User: The target is a polymerase nucleotidyl transferase domain-containing protein.

Target sequence: MAAPVKNLTKDALSKVVTKIVEHFQPEKIILFGSHAWGEPTTYSDVDILVVMDVEGSLIRKEAEISRIARPKLVPMDIIVRTPEQIHYRLKIGDPFIQRIIREGEVLYERRVKEWVAKAEGDY

Starting antibody Fv, with heavy (HC) and light (LC) chains each numbered sequentially: VH: EVQLLESGGGLVQPGGSLRLSCAASGFTFSSNAMSWVRQAPGKGLEWVSSIIWAIDETYYADSVKGRFTISRDNSKNTLYLQMNSLRAEDTAVYYCARKVRDPSQGGFRTIVWGQGTTVTVSS VL: QAVLTQPASLSASPGASASLTCTLRSGIRVEYYDIYWYQQKPGSPPQYLLRYLIDSLKQQGSGVPSRFSGSKDASANAGILLISGLQSEDEADYYCMILQFPEYVFGGGTKLTVL

Structure prediction before any mutation:
Amino acid sequence: MAAPVKNLTKDALSKVVTKIVEHFQPEKIILFGSHAWGEPTTYSDVDILVVMDVEGSLIRKEAEISRIARPKLVPMDIIVRTPEQIHYRLKIGDPFIQRIIREGEVLYERRVKEWVAKAEGDY
Amino acid sequence: EVQLLESGGGLVQPGGSLRLSCAASGFTFSSNAMSWVRQAPGKGLEWVSSIIWAIDETYYADSVKGRFTISRDNSKNTLYLQMNSLRAEDTAVYYCARKVRDPSQGGFRTIVWGQGTTVTVSS
Amino acid sequence: QAVLTQPASLSASPGASASLTCTLRSGIRVEYYDIYWYQQKPGSPPQYLLRYLIDSLKQQGSGVPSRFSGSKDASANAGILLISGLQSEDEADYYCMILQFPEYVFGGGTKLTVL
Repeated sequence: MAAPVKNLTKDALSKVVTKIVEHFQPEKIILFGSHAWGEPTTYSDVDILVVMDVEGSLIRKEAEISRIARPKLVPMDIIVRTPEQIHYRLKIGDPFIQRIIREGEVLYERRVKEWVAKAEGDY
Repeated sequence: EVQLLESGGGLVQPGGSLRLSCAASGFTFSSNAMSWVRQAPGKGLEWVSSIIWAIDETYYADSVKGRFTISRDNSKNTLYLQMNSLRAEDTAVYYCARKVRDPSQGGFRTIVWGQGTTVTVSS
Repeated sequence: QAVLTQPASLSASPGASASLTCTLRSGIRVEYYDIYWYQQKPGSPPQYLLRYLIDSLKQQGSGVPSRFSGSKDASANAGILLISGLQSEDEADYYCMILQFPEYVFGGGTKLTVL
């Protein structure tokens, strides 16, 4: 079929975003790489950036998210950054982060209503 | 250049229904997020609804939940807003909007707006 | 509390500068958001002016004069639209917006009067 790669990747993206949101309540999820600004092939990695607060090792958090959310049959690369790291990397002119922010596709962002309700419930 | 054209507005009685359409041209209809925004006479801009292609999600402002349904038809490159149980407060100009990647602007994503279609809900 | 707050009106003289503010509520930080600015004249849809995240990541709308510029005041948690060399044609409503995906969150707008 003319679009089987796009359809499979779209199904995979929906499942990944849903799992990450349910388990980790991230601030934002951004699609980048060839699936956001290029011509993906069947074997192109699906690249996503998860923006969230992390209380420890980013590498451990990335592994944890990948274990829970990465689909088995779709090549996917998940990276995690804190909001402060994104801000810092933009300030120093990191071209990788700049391109993601400029050209990436936001798949999810935490709604302010949900954040306020959660904070109030944690009293 | 992406152009958006809304249609389907008109005069309707309270409790009635209308379906708005937004036809897109220039770029493909593959944008992840497409949205409706409205402006009541003499008032500011208010987000109404969004549909997110990659995660199969729809979102609504509290003021329209349960009454409005956003949908899309990729084969016709068209976004829809089905409006039921209309109220006087729904009187507004309705705009469609989508975020598109603009290669002529270094790949920055920009928001393209339609010209608007007027809905008047009055006895 | 509104997510974005703009003063309802502002007046300035021709040739002067106007500084329009867009203040984010506590709990969200201006430095992490693109601030979009729109101009709207009566009977017309909003017209995109510019977006500003940081100096190295900003975009001027097509055909928008360079006398329109964006910045931020982090201590005030605010985005700023600066219009220098005011002309009578700059009299309009000005809206700021942020994307809290998938929602477009608008300020209430500022009516700029050039007198």

Advisor: All structures and binding outcomes here come from a model's prediction of each variant's interface, not from measurement.

User: The first step is LC Tyr32→Gln in CDR-L1, where the tyrosine rests against target Pro83 and His87. What happens?

Advisor: The modelled interaction gets much weaker, and the antibody can no longer be placed reliably. Glutamine probably cannot replace the ring's broad contact with those helical residues. The starting design remains the template.

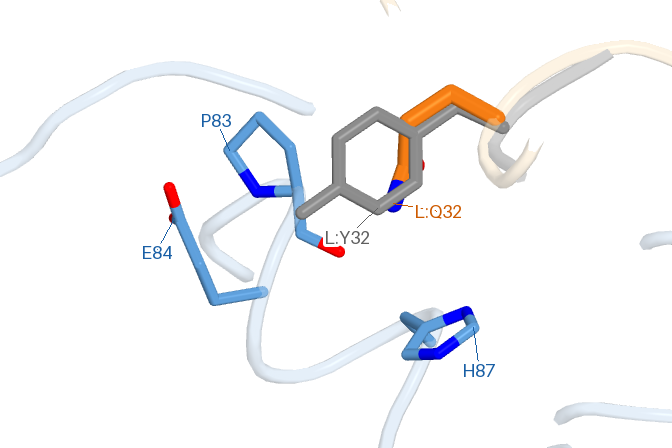
LC Tyr32→Gln overlaid on the earlier pose, with the old side chain gray, the new one orange, and target Pro83, Glu84 and His87 blue. Only one of the repeated predictions is pictured each time, with dashes for its possible hydrogen bonds; the text follows the consensus of the predictions, so the two can differ.

User: HC Glu57 in CDR-H2 has no consistent target contact. What about Glu57→Arg?

Advisor: Predicted binding strengthens. Arginine hydrogen-bonds to target Thr18, and LC Ile28 gains contact with target Val112. A long hydrogen-bond donor seems suited to reaching the Thr18 helix. This becomes the template.

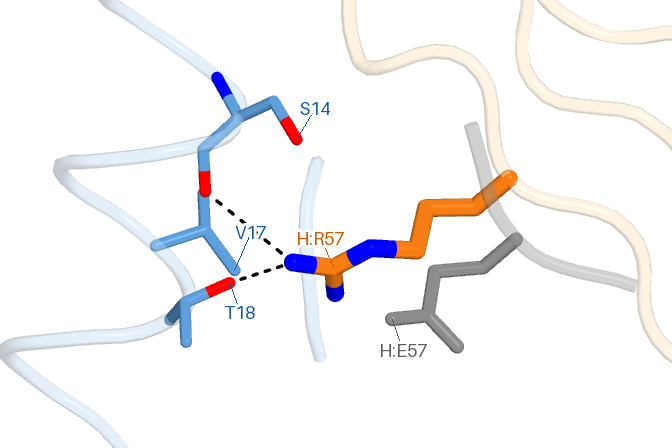
HC Glu57→Arg beside target Ser14, Val17 and Thr18.

User: Next come HC Arg57→Tyr and, in CDR-L1, LC Gly27→Tyr and Ile28→Met. The arginine bonds to target Thr18, the glycine grazes Trp115, and the isoleucine meets Val112.

Advisor: Together they weaken the modelled interaction, so the template stays. HC Tyr57 bonds to target Ser14 instead, the LC replacements add little, and HC Asn32 loses its packing against target Glu105. Losing arginine may be the cost, but this step does not isolate it.

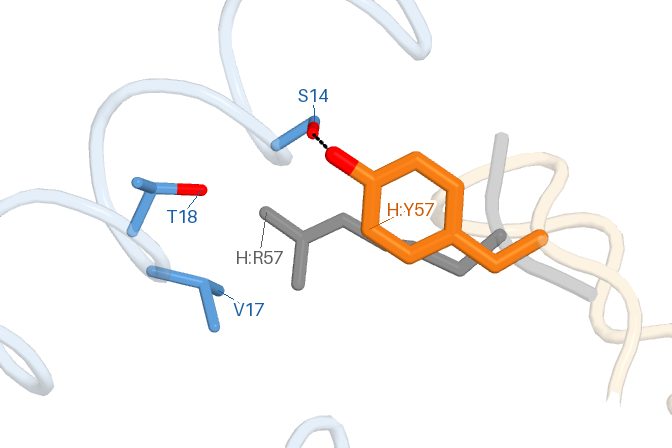
HC Arg57→Tyr with target Ser14, Val17 and Thr18.

User: What about HC Ala54→Gln, HC Phe108→Leu and LC Phe101→Leu? The CDR-H2 alanine skims target Lys10 and Leu13, the CDR-H3 ring lies against Arg102, and the CDR-L3 ring covers Val106 through Tyr108.

Advisor: Predicted binding is about the same, and none is kept. HC Gln54 reaches target Glu105 and Leu107, while HC Leu108 still meets Arg102. LC Leu101 retains target Val106 and backbone bonding to Glu109. Neither ring appears essential, though gains could be masking losses.

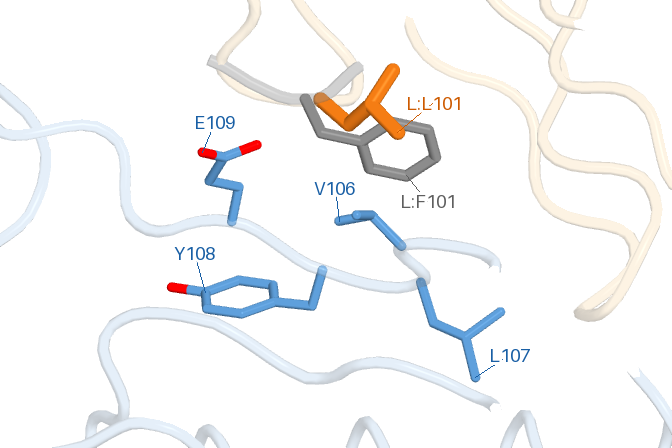
LC Phe101→Leu along target Val106 to Glu109.

User: In CDR-H1, HC Asn32 touches and hydrogen-bonds to target Glu105. How does Asn32→Gly fare?

Advisor: The modelled interaction gets stronger, and glycine joins the template. It only brushes target Glu105, which also loses its salt bridge to HC Arg109, while LC Arg25 gains contact with target Val116. These contacts do not readily explain the improvement.

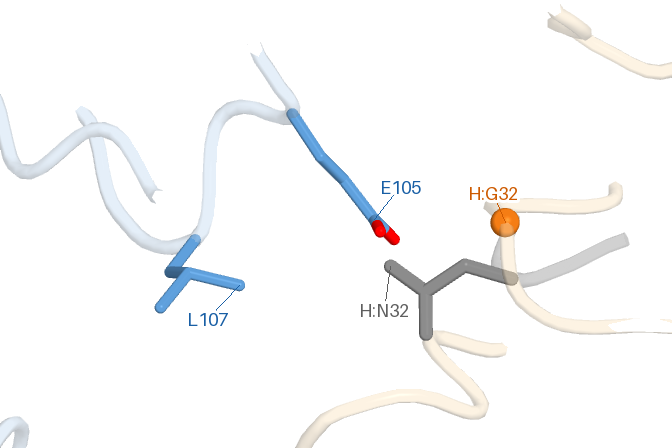
HC Asn32→Gly near target Glu105 and Leu107.

User: Now HC Gly32→Asp, Trp53→Gly and Ala54→Ile. All three touch the target lightly: glycine at Glu105, tryptophan at Lys10, and alanine at both plus Leu13 and Leu107.

Advisor: There is little difference in predicted binding, so the template holds. HC Asp32 finds no steady partner, HC Gly53 grazes target Lys10, and HC Ile54 settles against target Leu13 and Leu31. That hydrophobic contact may offset costs from the other changes.

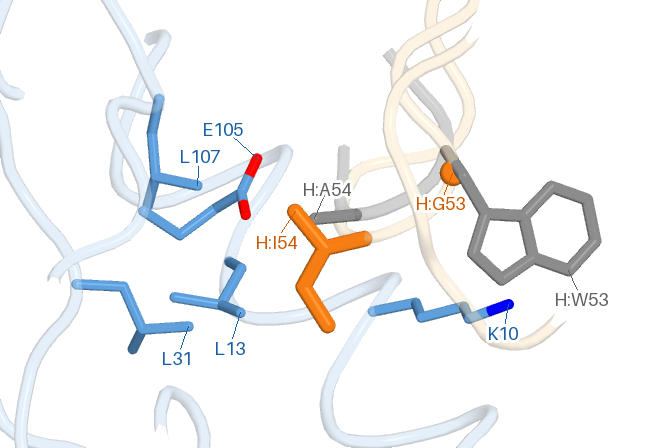
HC Ala54→Ile and Trp53→Gly with target Lys10, Leu13, Leu31, Glu105 and Leu107.

User: LC Gln100 in CDR-L3 contacts target Glu109 and Val112, bonding to the latter's backbone. What does Gln100→Glu do?

Advisor: It makes the modelled interaction much weaker and is dropped. Glutamate keeps the backbone bond but now lies against target Arg111. Since its shape is so similar, the likely problem is negative charge near target Glu109.

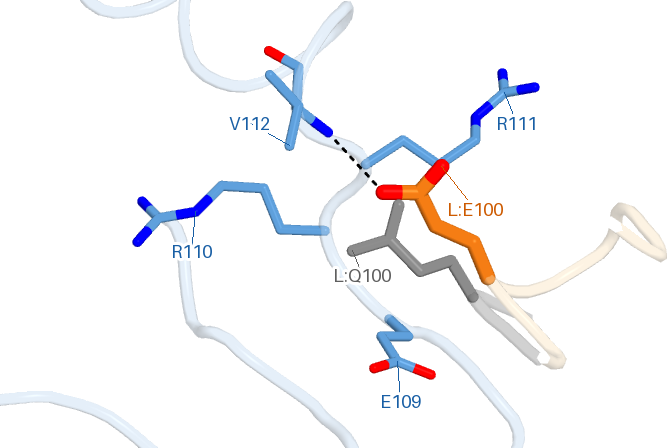
LC Gln100→Glu beside target Glu109 to Val112.

User: And HC Ala33→Leu, HC Phe108→Met and LC Phe101→Val? The CDR-H1 alanine grazes target Glu105, and the rings meet Arg102 and the Val106 to Tyr108 strand, respectively.

Advisor: This combination strengthens predicted binding, and all three enter the template. HC Leu33 and Met108 keep their predecessors' contacts. LC Val101 retains target Val106 and its backbone bond to Glu109, while HC Ile52 now reaches target Leu107. The smaller valine may let the strand settle differently, but no single change can take the credit.

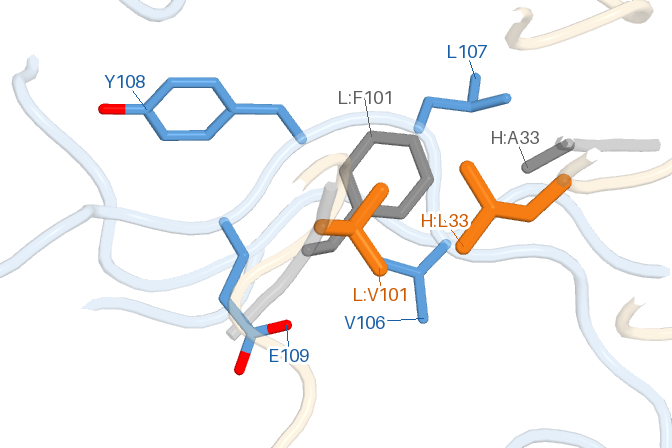
LC Phe101→Val and HC Ala33→Leu with target Val106 to Glu109.

User: Consider HC Ala54→Gly, Arg57→Phe and Arg109→Lys. The alanine makes only glancing contacts, and HC Arg57 bonds to target Ser14 and Thr18. HC Arg109, in CDR-H3, bonds to the target backbone at Ala36, Arg102, Glu103 and Gly104.

Advisor: The modelled interaction becomes far weaker, with no dependable pose, and the template is unchanged. Phenylalanine's side chain cannot donate hydrogen bonds, and lysine lacks arginine's flat array of donors. Either loss could matter, as could glycine's flexibility.

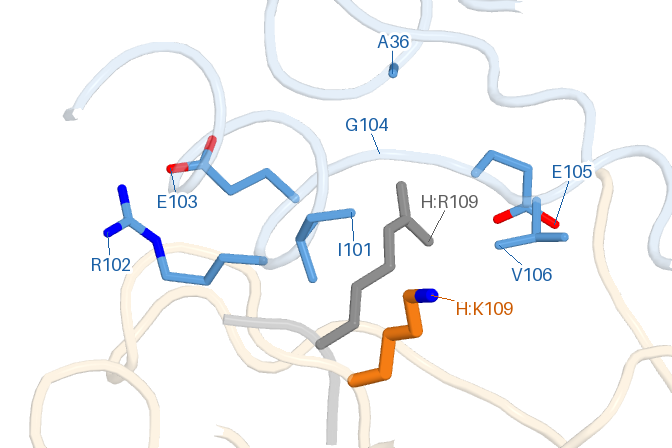
HC Arg109→Lys with target Ala36 and Ile101 to Val106.

User: LC Glu31 in CDR-L1 just brushes target His87. What follows from Glu31→Arg?

Advisor: Predicted binding stays roughly level, so glutamate remains. Arginine forms a salt bridge with target Glu84 and leans on His87, but LC Tyr32 loses its own packing there. The gains and losses may cancel.

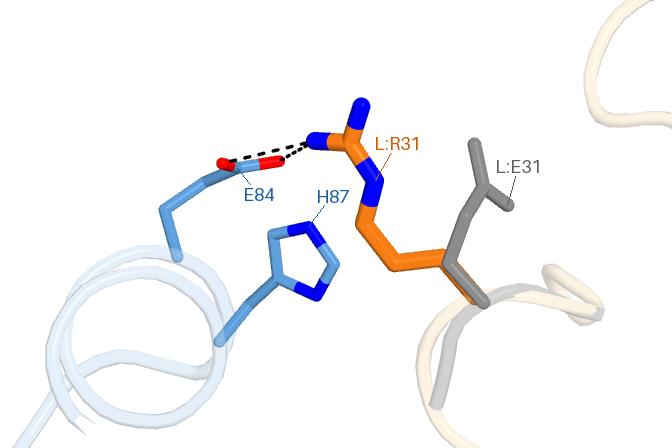
LC Glu31→Arg near target Glu84 and His87.

User: What of LC Glu103→Ala in CDR-L3, where glutamate forms a salt bridge with target Arg111?

Advisor: The modelled interaction hardly shifts, and the template stays. Alanine only skims target Arg111, suggesting that the bridge adds little, perhaps because water solvates those charges about as well.

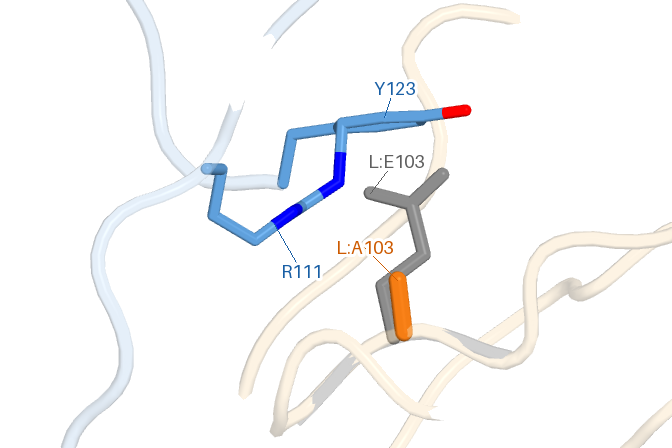
LC Glu103→Ala with target Arg111 and Tyr123.

User: Next are LC Ile54→Leu, Val101→Phe and Glu103→Gly. The CDR-L2 isoleucine touches target Leu90, the valine meets Val106 and Glu109, and the glutamate pairs with Arg111.

Advisor: Binding is predicted to weaken, so none carries forward. LC Leu54 adds target Lys91, LC Phe101 spreads across target Val106 to Glu109, and LC Gly103 loses contact. HC Ile52 also leaves target Leu107, which hints that the ring competes for that spot, though the other changes may contribute.

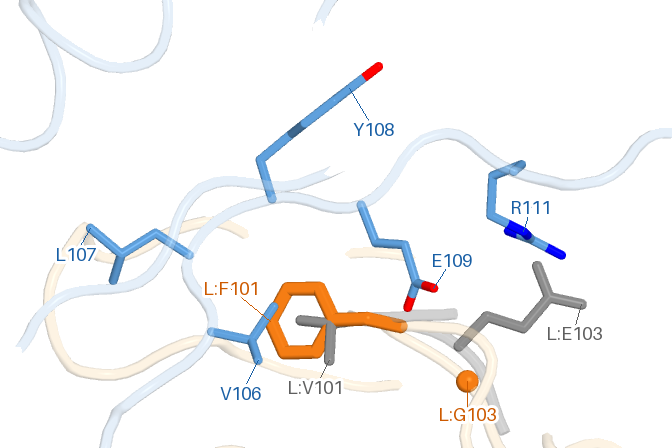
LC Val101→Phe and Glu103→Gly beside target Val106 to Glu109 and Arg111.

User: How about HC Ile55→Phe, HC Arg109→Tyr and LC Ser56→Arg? The CDR-H2 isoleucine contacts target Leu13, Ser14 and Leu107, the arginine holds its backbone network, and the CDR-L2 serine grazes target Leu90 and Gln98.

Advisor: The modelled interaction weakens sharply, leaving the template as it is. HC Phe55 keeps the same partners, and LC Arg56 reaches target Lys91 and Gly93. HC Tyr109 preserves the packing but loses the bonds to target Ala36, Glu103 and Gly104. That loss is a plausible cause, though it is not tested alone.

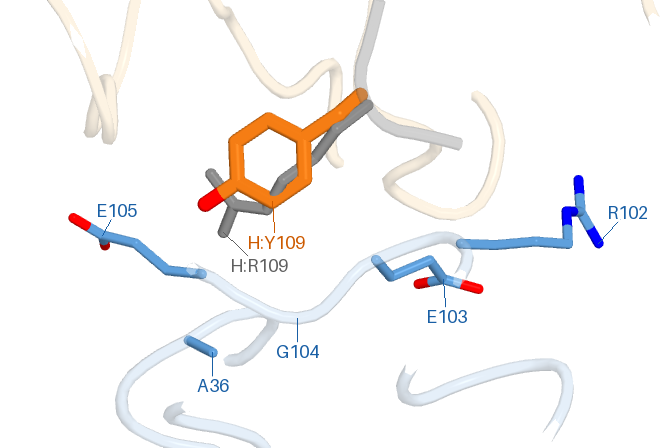
HC Arg109→Tyr with target Ala36 and Arg102 to Glu105.

User: LC Gln100 now rests against target Arg111. What does Gln100→Trp give?

Advisor: Much the same predicted binding, so glutamine stays. Tryptophan contacts target Glu109, Arg111 and Val112 and bonds to the Arg110 backbone. The site seems to tolerate neutral bulk without rewarding it.

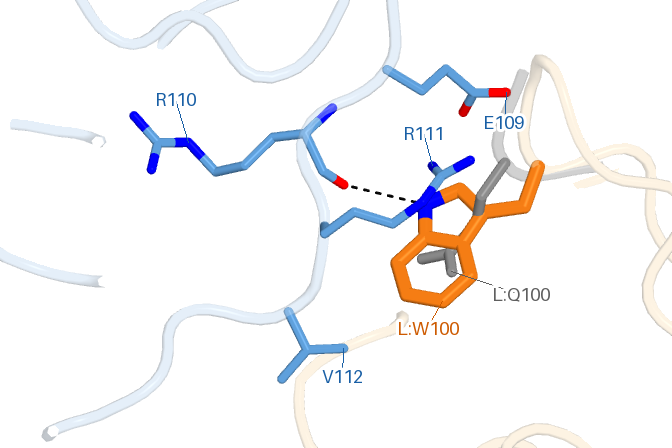
LC Gln100→Trp beside target Glu109 to Val112.

User: And LC Tyr33→Arg in CDR-L1, where tyrosine lightly touches target Glu109 and Arg110?

Advisor: The modelled interaction is essentially unchanged, and the change is not kept. Arginine forms a salt bridge with target Glu109, but the cost of shedding water may absorb the benefit.

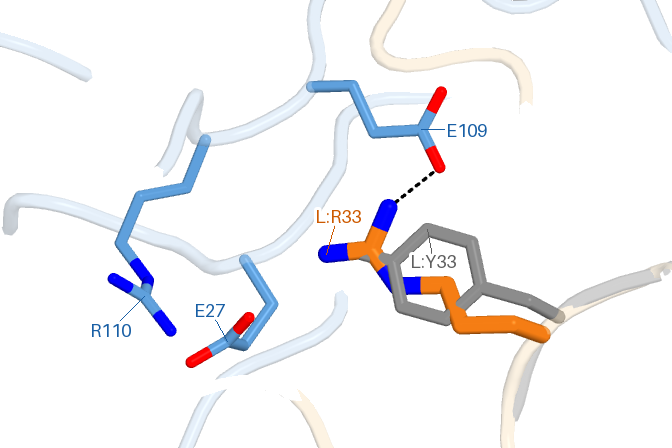
LC Tyr33→Arg near target Glu27, Glu109 and Arg110.

User: Which design ranks highest overall?

Advisor: The template carrying HC Asn32→Gly, Ala33→Leu, Glu57→Arg and Phe108→Met, plus LC Phe101→Val. Its modelled interaction is much stronger than the starting design's, and its interface is confidently predicted.

Its sequence: VH: EVQLLESGGGLVQPGGSLRLSCAASGFTFSSGLMSWVRQAPGKGLEWVSSIIWAIDRTYYADSVKGRFTISRDNSKNTLYLQMNSLRAEDTAVYYCARKVRDPSQGGMRTIVWGQGTTVTVSS VL: QAVLTQPASLSASPGASASLTCTLRSGIRVEYYDIYWYQQKPGSPPQYLLRYLIDSLKQQGSGVPSRFSGSKDASANAGILLISGLQSEDEADYYCMILQVPEYVFGGGTKLTVL

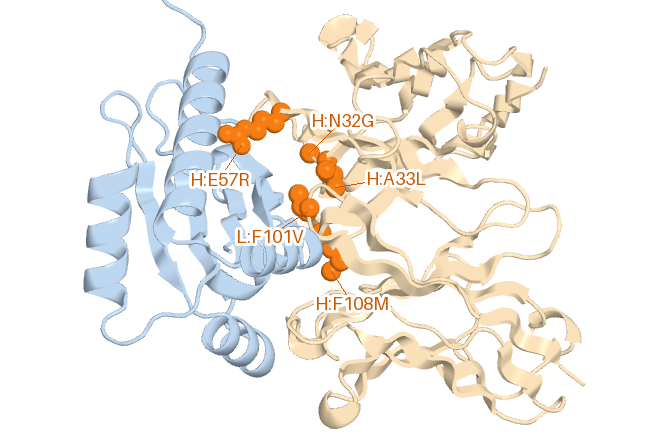
The whole complex, with the target pale blue, the antibody pale orange, and side chains that differ from the start as orange spheres.

User: What does this target want from a binder?

Advisor: The predictions favor arginine at HC 57, donating hydrogen bonds to target Ser14 and Thr18, and tyrosine at LC 32, against target Pro83 and His87. They also appear to favor arginine at HC 109 for the target backbone at Ala36, Glu103 and Gly104, and a compact hydrophobic residue at LC 101 beside target Val106, though both inferences rest on combined changes. Glycine beats asparagine at HC 32, and LC 100 suits a neutral side chain.

They argue against glutamate at LC 100, removing the LC 32 ring, and replacing either of those HC arginines. Extra salt bridges or broader contact do not by themselves strengthen predicted binding.